Student: The target is an Xre/MbcA/ParS-like antitoxin from Actinomycetes, a protein with a toxin-binding domain.

Target sequence: MAYRRAITLDVREVTRRLNASLGGTLVSALAGSSDTKSSHKWAKSTGPNPRPETVKRLYFAYEQWQKVSEAEGEHTARVWFIGANPWLGYDTPVNAIREGRLPEVATAAQALVDDSFSG

Starting minibinder: MKKKKSKKASKKFKKKFKKILKKLLKKFKEYKKEAEKNKSKRGELDKFLLQSEDQFKELLEEYGIPPEEAEEFADEFEEKVFNVVFGKN

Co-folded model of the target and the binder:
Amino acid sequence: MAYRRAITLDVREVTRRLNASLGGTLVSALAGSSDTKSSHKWAKSTGPNPRPETVKRLYFAYEQWQKVSEAEGEHTARVWFIGANPWLGYDTPVNAIREGRLPEVATAAQALVDDSFSG
Amino acid sequence: MKKKKSKKASKKFKKKFKKILKKLLKKFKEYKKEAEKNKSKRGELDKFLLQSEDQFKELLEEYGIPPEEAEEFADEFEEKVFNVVFGKN
């Protein structure tokens, strides 16, 4: 499908990149209520395909990773994902994504980006 | 031959891994209790998890654990840590 080539990386590559940044345990956690097996199984070319809900969380997390890292750098993005965030009631973005609170996380990420521009 | 050598290295690593993991799980439980008392401490728990996993990966490399066996140890680490940190209370 033509529209997907511009916005879609292979889910295995997305998972691989997230694992490198956040580690497999946190990536498994943010992926939600599916099997708690290692996220590096999803990253393998021969590994199982994640469930649709898992795929959605992985792409969402990667989108927020890109947004925050483009605004503040990769080090800040890594810290942001595991930091207590007042927009999330002092929960972390990792745990909030796990709980399915995706709009709240997107708002928190946008608030960070907006603050960077306003100084 | 490689299989026999690999099994010996994995056996030595497994003993050290079990001791380290036991200590880490105790610390994770303490961090989890603190985060339950004060939600703003959740970040400290998640940070400790990330640092612990980084250190665990370094340990696997130090022992020269073959990739397939390293994956099995990583799966055990993730399962046990996940259950403590993200499991229901």
């Amino acid at each position: 499908m033509a529209y997907r080539r511009a916005i879609t990386l292979d889910v295995r590559e997305v998972t691989r990149r997230l694992n490198a940044s956040l580690g497999g345990t946190l990536v498994s956690a943010l992926a939600g209520s599916s099997d708690t097996k290692s996220s590096h199984k999803w990253a393998k070319s021969t590994g199982p395909n994640p469930r649709p809900e898992t795929v959605k969380r992985l792409y969402f997390a990667y989108e927020q990773w890109q947004k925050v890292s483009e605004a503040e750098g990769e080090h800040t993005a890594r810290v942001w994902f595991i930091g207590a965030n007042p927009w999330l009631g002092y929960d972390t973005p990792v745990n909030a994504i796990r709980e399915g609170r995706l709009p709240e996380v997107a708002t928190a990420a946008q608030a960070l980006v907006d603050d960077s521009f306003s100084g | 031959m490689k299989k026999k050598k690999s099994k010996k290295a994995s056996k030595k690593f497994k003993k050290k891994f079990k001791k380290i993991l036991k200590k880490l799980l105790k610390k994770f439980k303490e961090y989890k209790k603190e985060a339950e008392k004060n939600k703003s401490k959740r970040g400290e728990l998640d940070k400790f998890l990330l640092q612990s996993e980084d250190q665990f990966k370094e340990l696997l490399e130090e022992y020269g654990i073959p990739p397939e066996e390293a994956e099995e140890f990583a799966d055990e680490f993730e399962e046990k840590v996940f259950n403590v940190v993200f499991g229901k209370n």

Tutor: The structures and binding effects here may be believable, but all are computed, not measured.

Student: What happens if we change the binder's aspartate 75 to leucine?

Tutor: The edit is predicted to be tolerated, with no real gain. Asp75, on the binder's third helix, only grazes the target's Ser38, His40 and Lys41. Leucine rests against His40, but that seems to add little. The starting design remains the running best.

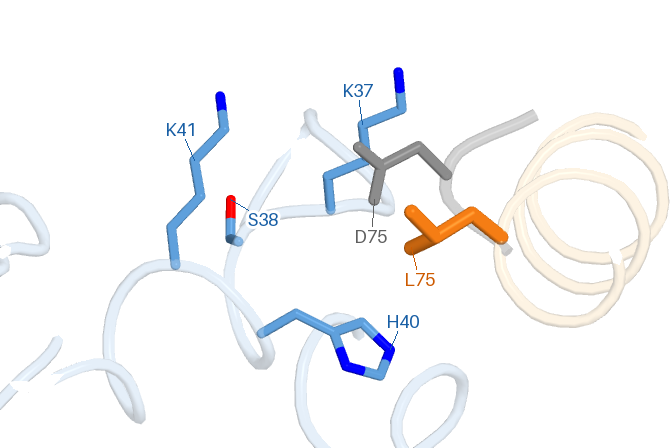
Aspartate 75 to leucine near the target's Ser38, His40 and Lys41, with the old side chain gray, the new one orange and target residues blue. Here and below, any dashes link polar atoms that lie close in one sampled model; the text goes by what most predictions agree on, which may be fewer bonds.

Student: How about glutamate 53 to aspartate, glutamate 71 to alanine and phenylalanine 82 to glutamine?

Tutor: Predicted binding hardly moves, so none is kept. The shorter Asp53 loses glutamate's hydrogen bonds to the target's Gly24 and Thr25, and Ala71 gives up a salt bridge to its Lys44. Gln82 leaves the target's Ala29 but hydrogen-bonds to its Ser28 backbone. New links from the binder's Leu49 backbone to Thr25 and Asp75 to Lys44 may offset the losses.

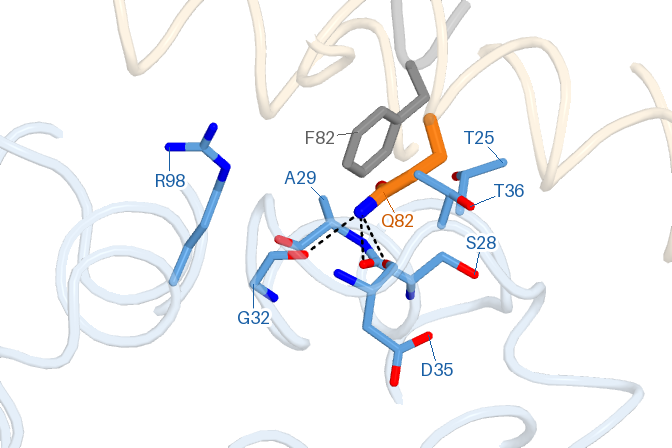
Phenylalanine 82 to glutamine near the target's Ser28, Ala29 and Thr36.

Student: And arginine 42 to histidine?

Tutor: This is predicted to be neutral, leaving the running best unchanged. Arg42, on the second helix, lies against the target's Thr92 and Asn95, whereas histidine hydrogen-bonds to its Asp91. One interaction apparently substitutes for another.

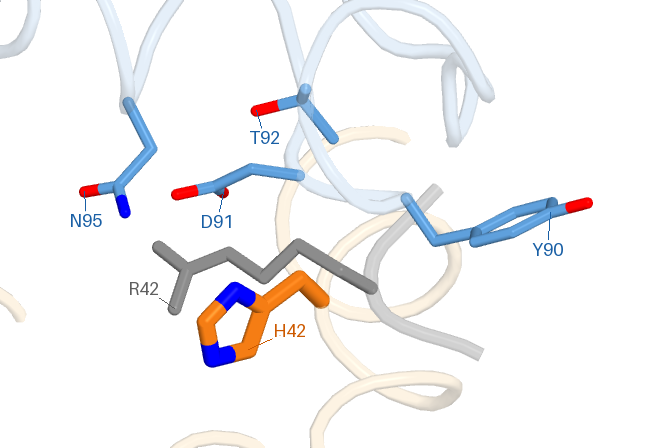
Arginine 42 to histidine beside the target's Asp91, Thr92 and Asn95.

Student: What does lysine 57 to glutamate do?

Tutor: It is predicted to diminish binding, and is dropped. Lys57 only brushes the target's Asn19 and Gly23, yet the mutant has no reliable docked position. Reversing the charge near the binder's acidic Glu53 and Asp54 could be unfavorable, but the contacts don't establish a cause.

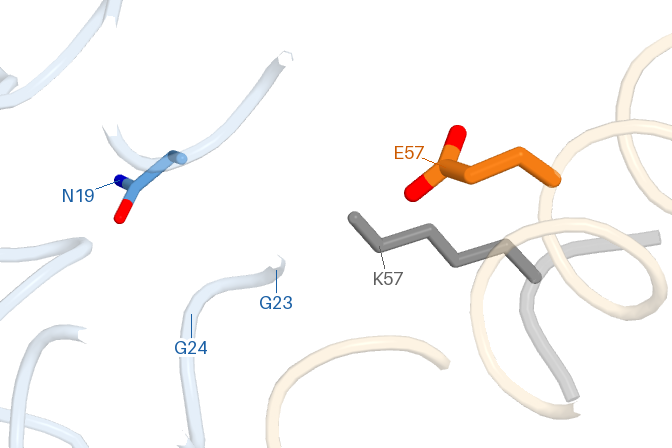
Lysine 57 to glutamate near the target's Asn19, Gly23 and Gly24.

Student: Suppose we pair arginine 42 to lysine with leucine 49 to tyrosine.

Tutor: The pair is predicted to be damaging, so we discard it. Leu49 normally sits against the target's Thr25 and Leu26, where a bulky aromatic ring might not fit. However, the mutant's placement is uncertain, and the edit at 42 could also contribute.

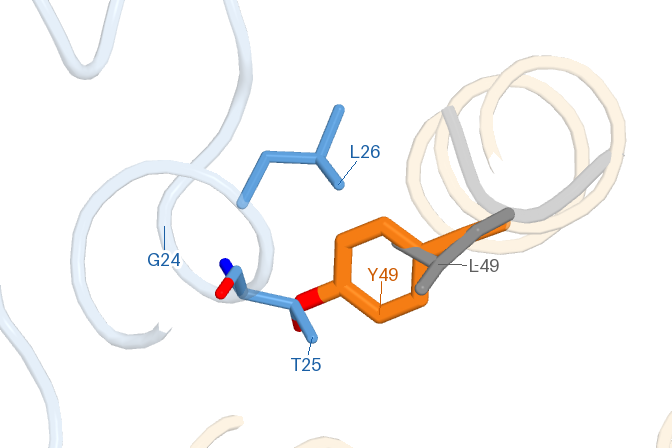
Leucine 49 to tyrosine, overlaid on the earlier design's pose, beside the target's Gly24, Thr25 and Leu26.

Student: What about glutamate 53 to threonine with lysine 57 to histidine?

Tutor: These are predicted to diminish binding and aren't retained. No dependable arrangement of the complex emerges. Threonine is probably too short to reproduce Glu53's hydrogen bonds to the target's Gly24 and Thr25, but the aspartate mutant lost them without a net penalty, so losing Lys57 may matter too.

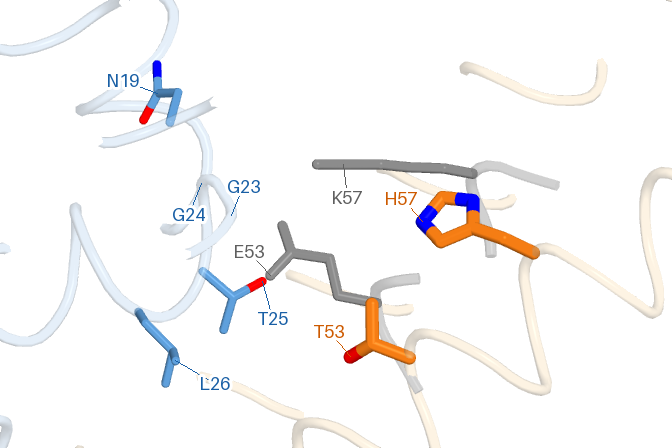
Glutamate 53 to threonine and lysine 57 to histidine near the target's Asn19, Gly23, Gly24 and Thr25.

Student: And lysine 39 to valine plus phenylalanine 82 to leucine?

Tutor: Together they are predicted to boost binding greatly, and this mutant becomes the running best. Lys39 forms a salt bridge with the target's Asp91 but also lies near its positive Arg101. Valine still touches Asp91, giving up both the attraction and the repulsion. Leu82 keeps contact with the target's Ser28 and Ala29 and trades Thr36 for Thr25, perhaps fitting these small residues better than a rigid ring. Either edit could account for the gain.

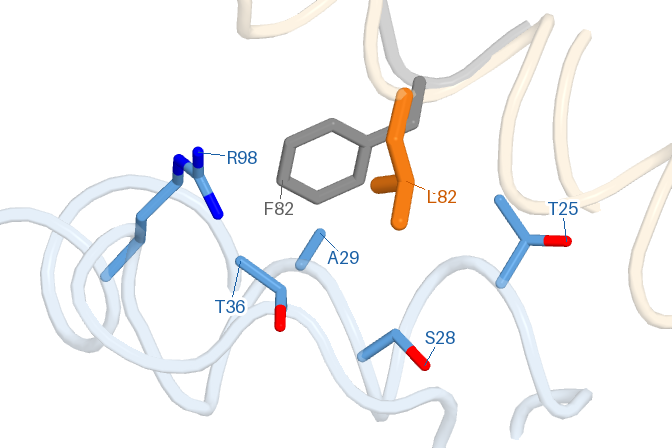
Phenylalanine 82 to leucine among the target's Thr25, Ser28, Ala29 and Thr36.

Student: How does phenylalanine 86 to tyrosine fare?

Tutor: It is predicted to be advantageous, so Tyr86 joins the running best. Both rings, near the end of the third helix, lie against the target's Ala29 and Arg98. The added hydroxyl may suit the polar surroundings of that arginine, although no new hydrogen bond appears to explain the benefit.

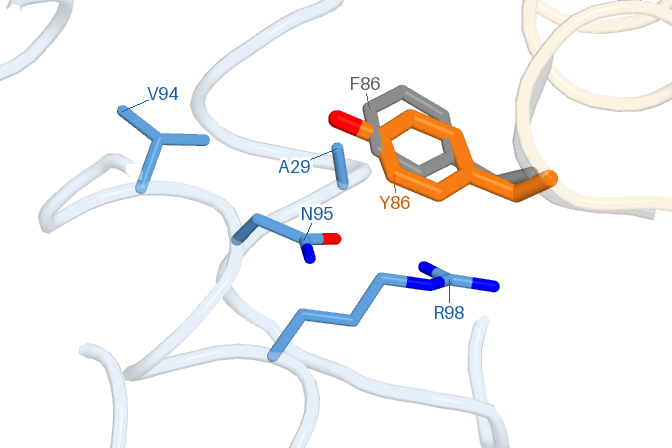
Phenylalanine 86 to tyrosine beside the target's Ala29 and Arg98.

Student: What if we combine leucine 50 to alanine, lysine 57 to arginine and glutamate 71 to leucine?

Tutor: That is predicted to be severely damaging, and the running best stands. Leu50 nestles among the target's Leu22, Leu26, Arg78 and Ile82, a largely hydrophobic patch that alanine scarcely reaches. The binder's Asp54 also loses its salt bridge to Arg78. Emptying that patch is a likely cause, though Arg57 makes no lasting contact and Leu71 forfeits polar bonds to the target's His40 and Lys44.

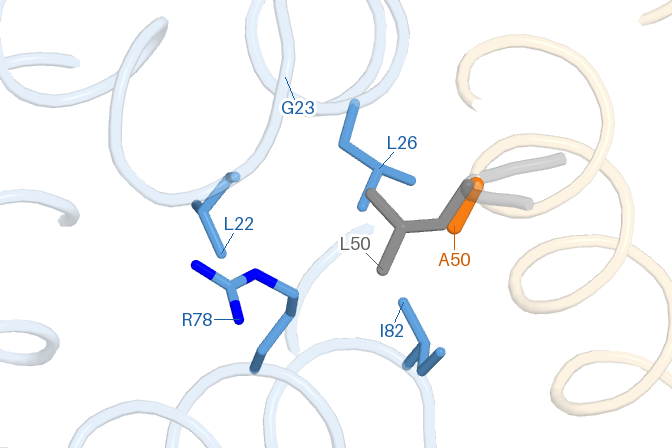
Leucine 50 to alanine facing the target's Leu22, Leu26, Arg78 and Ile82.

Student: Take phenylalanine 28 to leucine, alanine 74 to leucine and aspartate 75 to glycine.

Tutor: The three are predicted to boost binding, and all enter the running best. Yet none of the new residues holds a steady target contact. Position 28, on the first helix, had none before, and Ala74 only skimmed the target's His40. Gly75 even sacrifices the bonds Asp75 had by now formed with the target's Ser38, His40 and Lys41. The third helix may settle differently, since the binder's Glu79 now meets the target's Lys37, and Leu82 reaches its Thr36. No single edit can be credited.

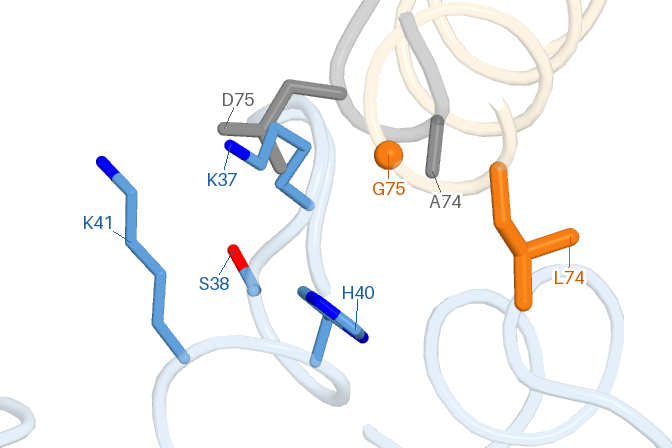
Aspartate 75 to glycine and alanine 74 to leucine near the target's Lys37, Ser38, His40 and Lys41.

Student: What comes of glutamate 71 to phenylalanine with tyrosine 86 to phenylalanine?

Tutor: This mutant is predicted to diminish binding, so we set it aside. Phe71 keeps contact with the target's His40 and adds a backbone hydrogen bond to it, while Phe86 still touches its Ala29 and Arg98. But the binder's Glu79 parts from the target's Lys37, and Leu82 from its Thr25. Undoing the favorable tyrosine edit plausibly contributes.

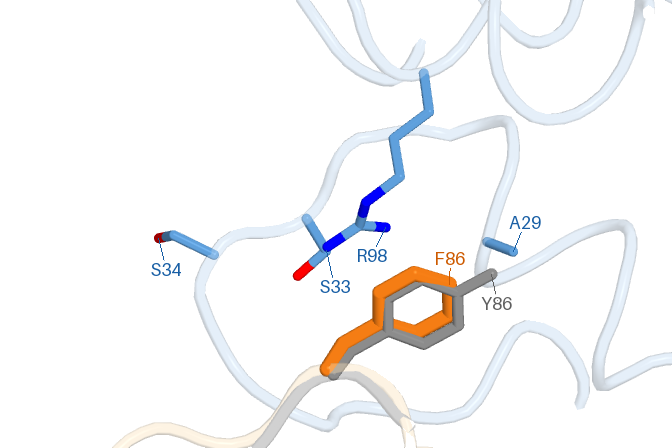
Tyrosine 86 to phenylalanine near the target's Ala29 and Arg98.

Student: And glycine 43 to serine with glutamate 78 to alanine?

Tutor: The pair is predicted to be tolerated, without displacing the running best. Serine meets the target's Gly83 and Ala84, in a region glycine hardly reached. Ala78 touches the target's Thr25 where glutamate touched its Gly24. Glu78 had already lost its hydrogen bonds to the target, which may make its carboxylate dispensable.

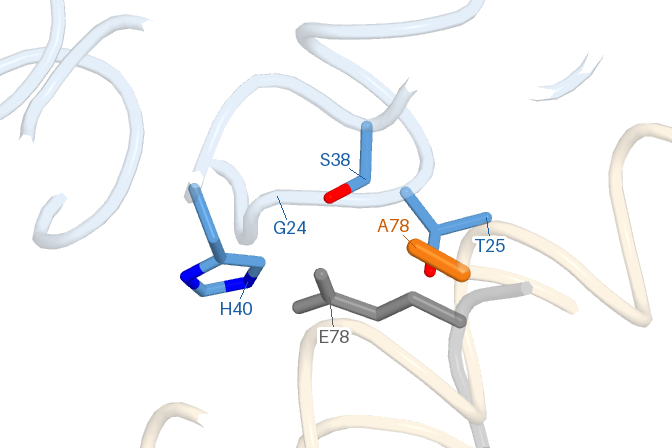
Glutamate 78 to alanine near the target's Gly24 and Thr25.

Student: What about aspartate 46 to leucine?

Tutor: It is predicted to be damaging, and Asp46 stays. Aspartate lies against the target's Ile82 and Thr92 and hydrogen-bonds to that threonine. Leucine touches both and also reaches the target's Leu26 and Val94, but its side chain cannot hydrogen-bond. The polar link seems worth more than the extra hydrophobic contact.

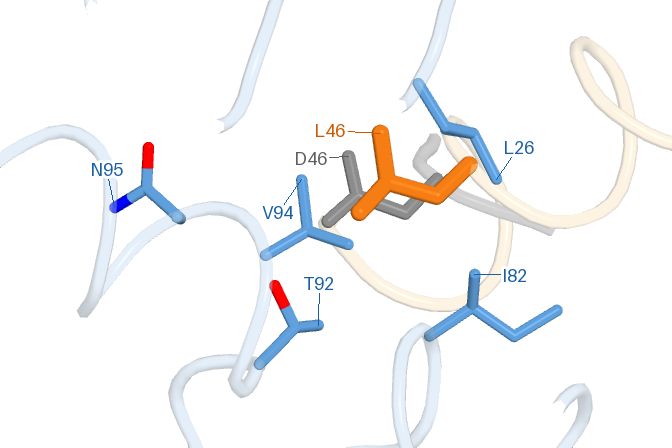
Aspartate 46 to leucine among the target's Leu26, Ile82, Thr92 and Val94.

Student: Consider isoleucine 20 to lysine, leucine 50 to methionine and tyrosine 86 to phenylalanine.

Tutor: They are predicted to diminish binding sharply, so none is carried forward. Met50 and Phe86 touch the same target residues as their predecessors, and position 20 stays off the interface, so the contacts explain little. Flexible methionine may fill the hydrophobic patch less snugly, lysine may disturb the binder's own core, and the tyrosine hydroxyl is gone again.

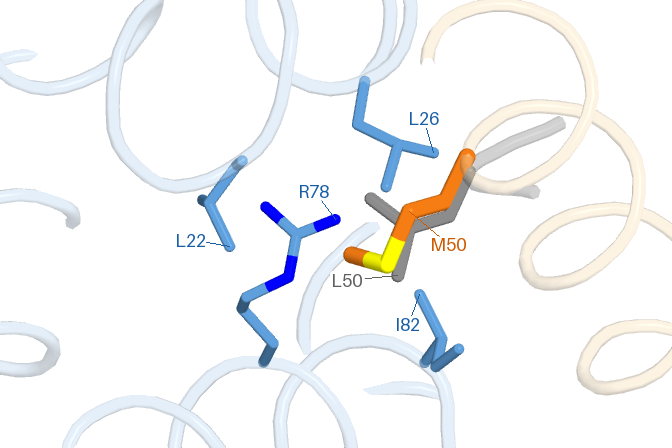
Leucine 50 to methionine against the target's Leu22, Leu26, Arg78 and Ile82.

Student: How about serine 40 to methionine, leucine 49 to glutamate and aspartate 54 to glutamate?

Tutor: The combination is predicted to be highly damaging and is not kept. Met40 gains contact with the target's Tyr90, but Glu49 puts a charge against its Thr25 and hydrophobic Leu26, which is probably costly. Glu54 preserves the salt bridge to the target's Arg78, though the binder's Leu50 no longer touches that arginine.

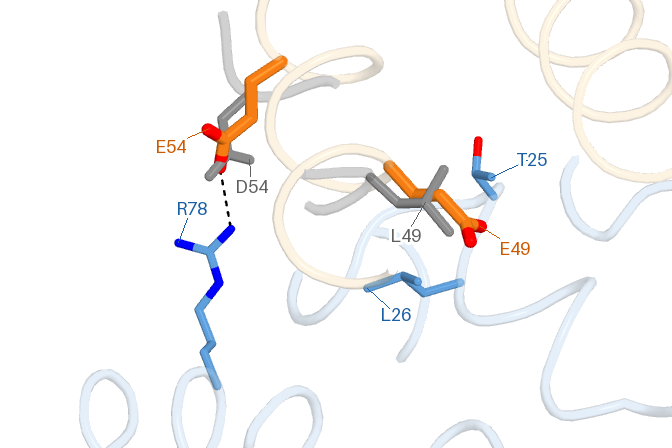
Leucine 49 to glutamate and aspartate 54 to glutamate near the target's Thr25, Leu26 and Arg78.

Student: And valine 39 to proline, aspartate 54 to glutamate and tyrosine 86 to phenylalanine?

Tutor: Here too the edits are predicted to diminish binding greatly, and the running best holds. Pro39 loses contact with the target's Asp91 and could distort the second helix. Glu54 this time misses the target's Arg78, while Phe86 keeps the ring's usual partners. All three may share the blame.

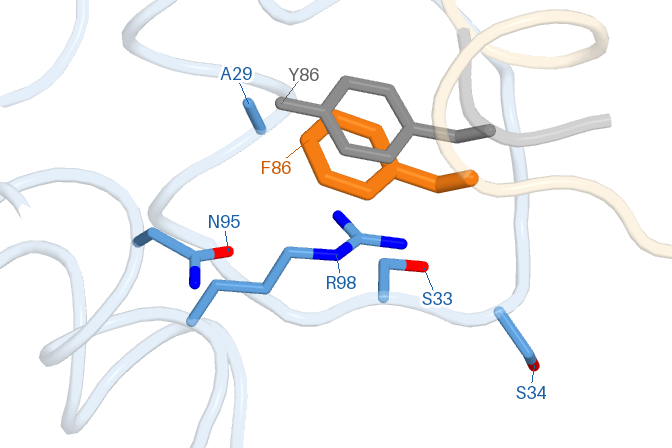
Tyrosine 86 to phenylalanine beside the target's Ala29, Asn95 and Arg98.

Student: Which design comes out best overall?

Tutor: The one carrying Leu28, Val39, Leu74, Gly75, Leu82 and Tyr86. It is predicted to bind far better than the start, with a confidently modelled interface.

Final sequence: MKKKKSKKASKKFKKKFKKILKKLLKKLKEYKKEAEKNVSKRGELDKFLLQSEDQFKELLEEYGIPPEEAEEFLGEFEEKVLNVVYGKN

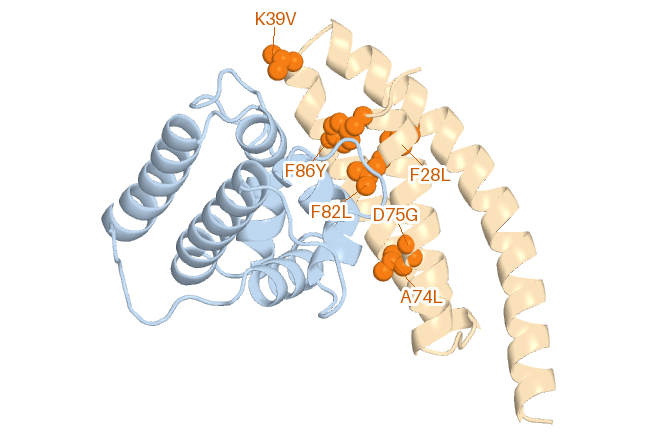
The final complex, with the target pale blue, the binder pale orange and side chains that differ from the start as orange spheres.

Student: What does this target want from a binder?

Tutor: On the binder's second helix, the predictions favor leucines at 49 and 50, covering the target's Thr25 and its hydrophobic Leu22, Leu26 and Ile82. Polar residues flank them: Asp46 hydrogen-bonds to the target's Thr92, Glu53 to its Gly24 and Thr25, and Asp54 pairs with its Arg78. On the third helix, they favor tyrosine at 86 against the target's Ala29 and Arg98, and leucine at 82 over its Thr25, Ser28 and Thr36, a choice made jointly with valine at 39. Binder positions 42, 43, 75 and 78 look more forgiving.

The predictions argue against leucine at 46, glutamate at 57 and phenylalanine in place of Tyr86. Replacing Leu49 or Leu50, or lengthening Asp54, also looks risky, though that evidence comes only from combined edits.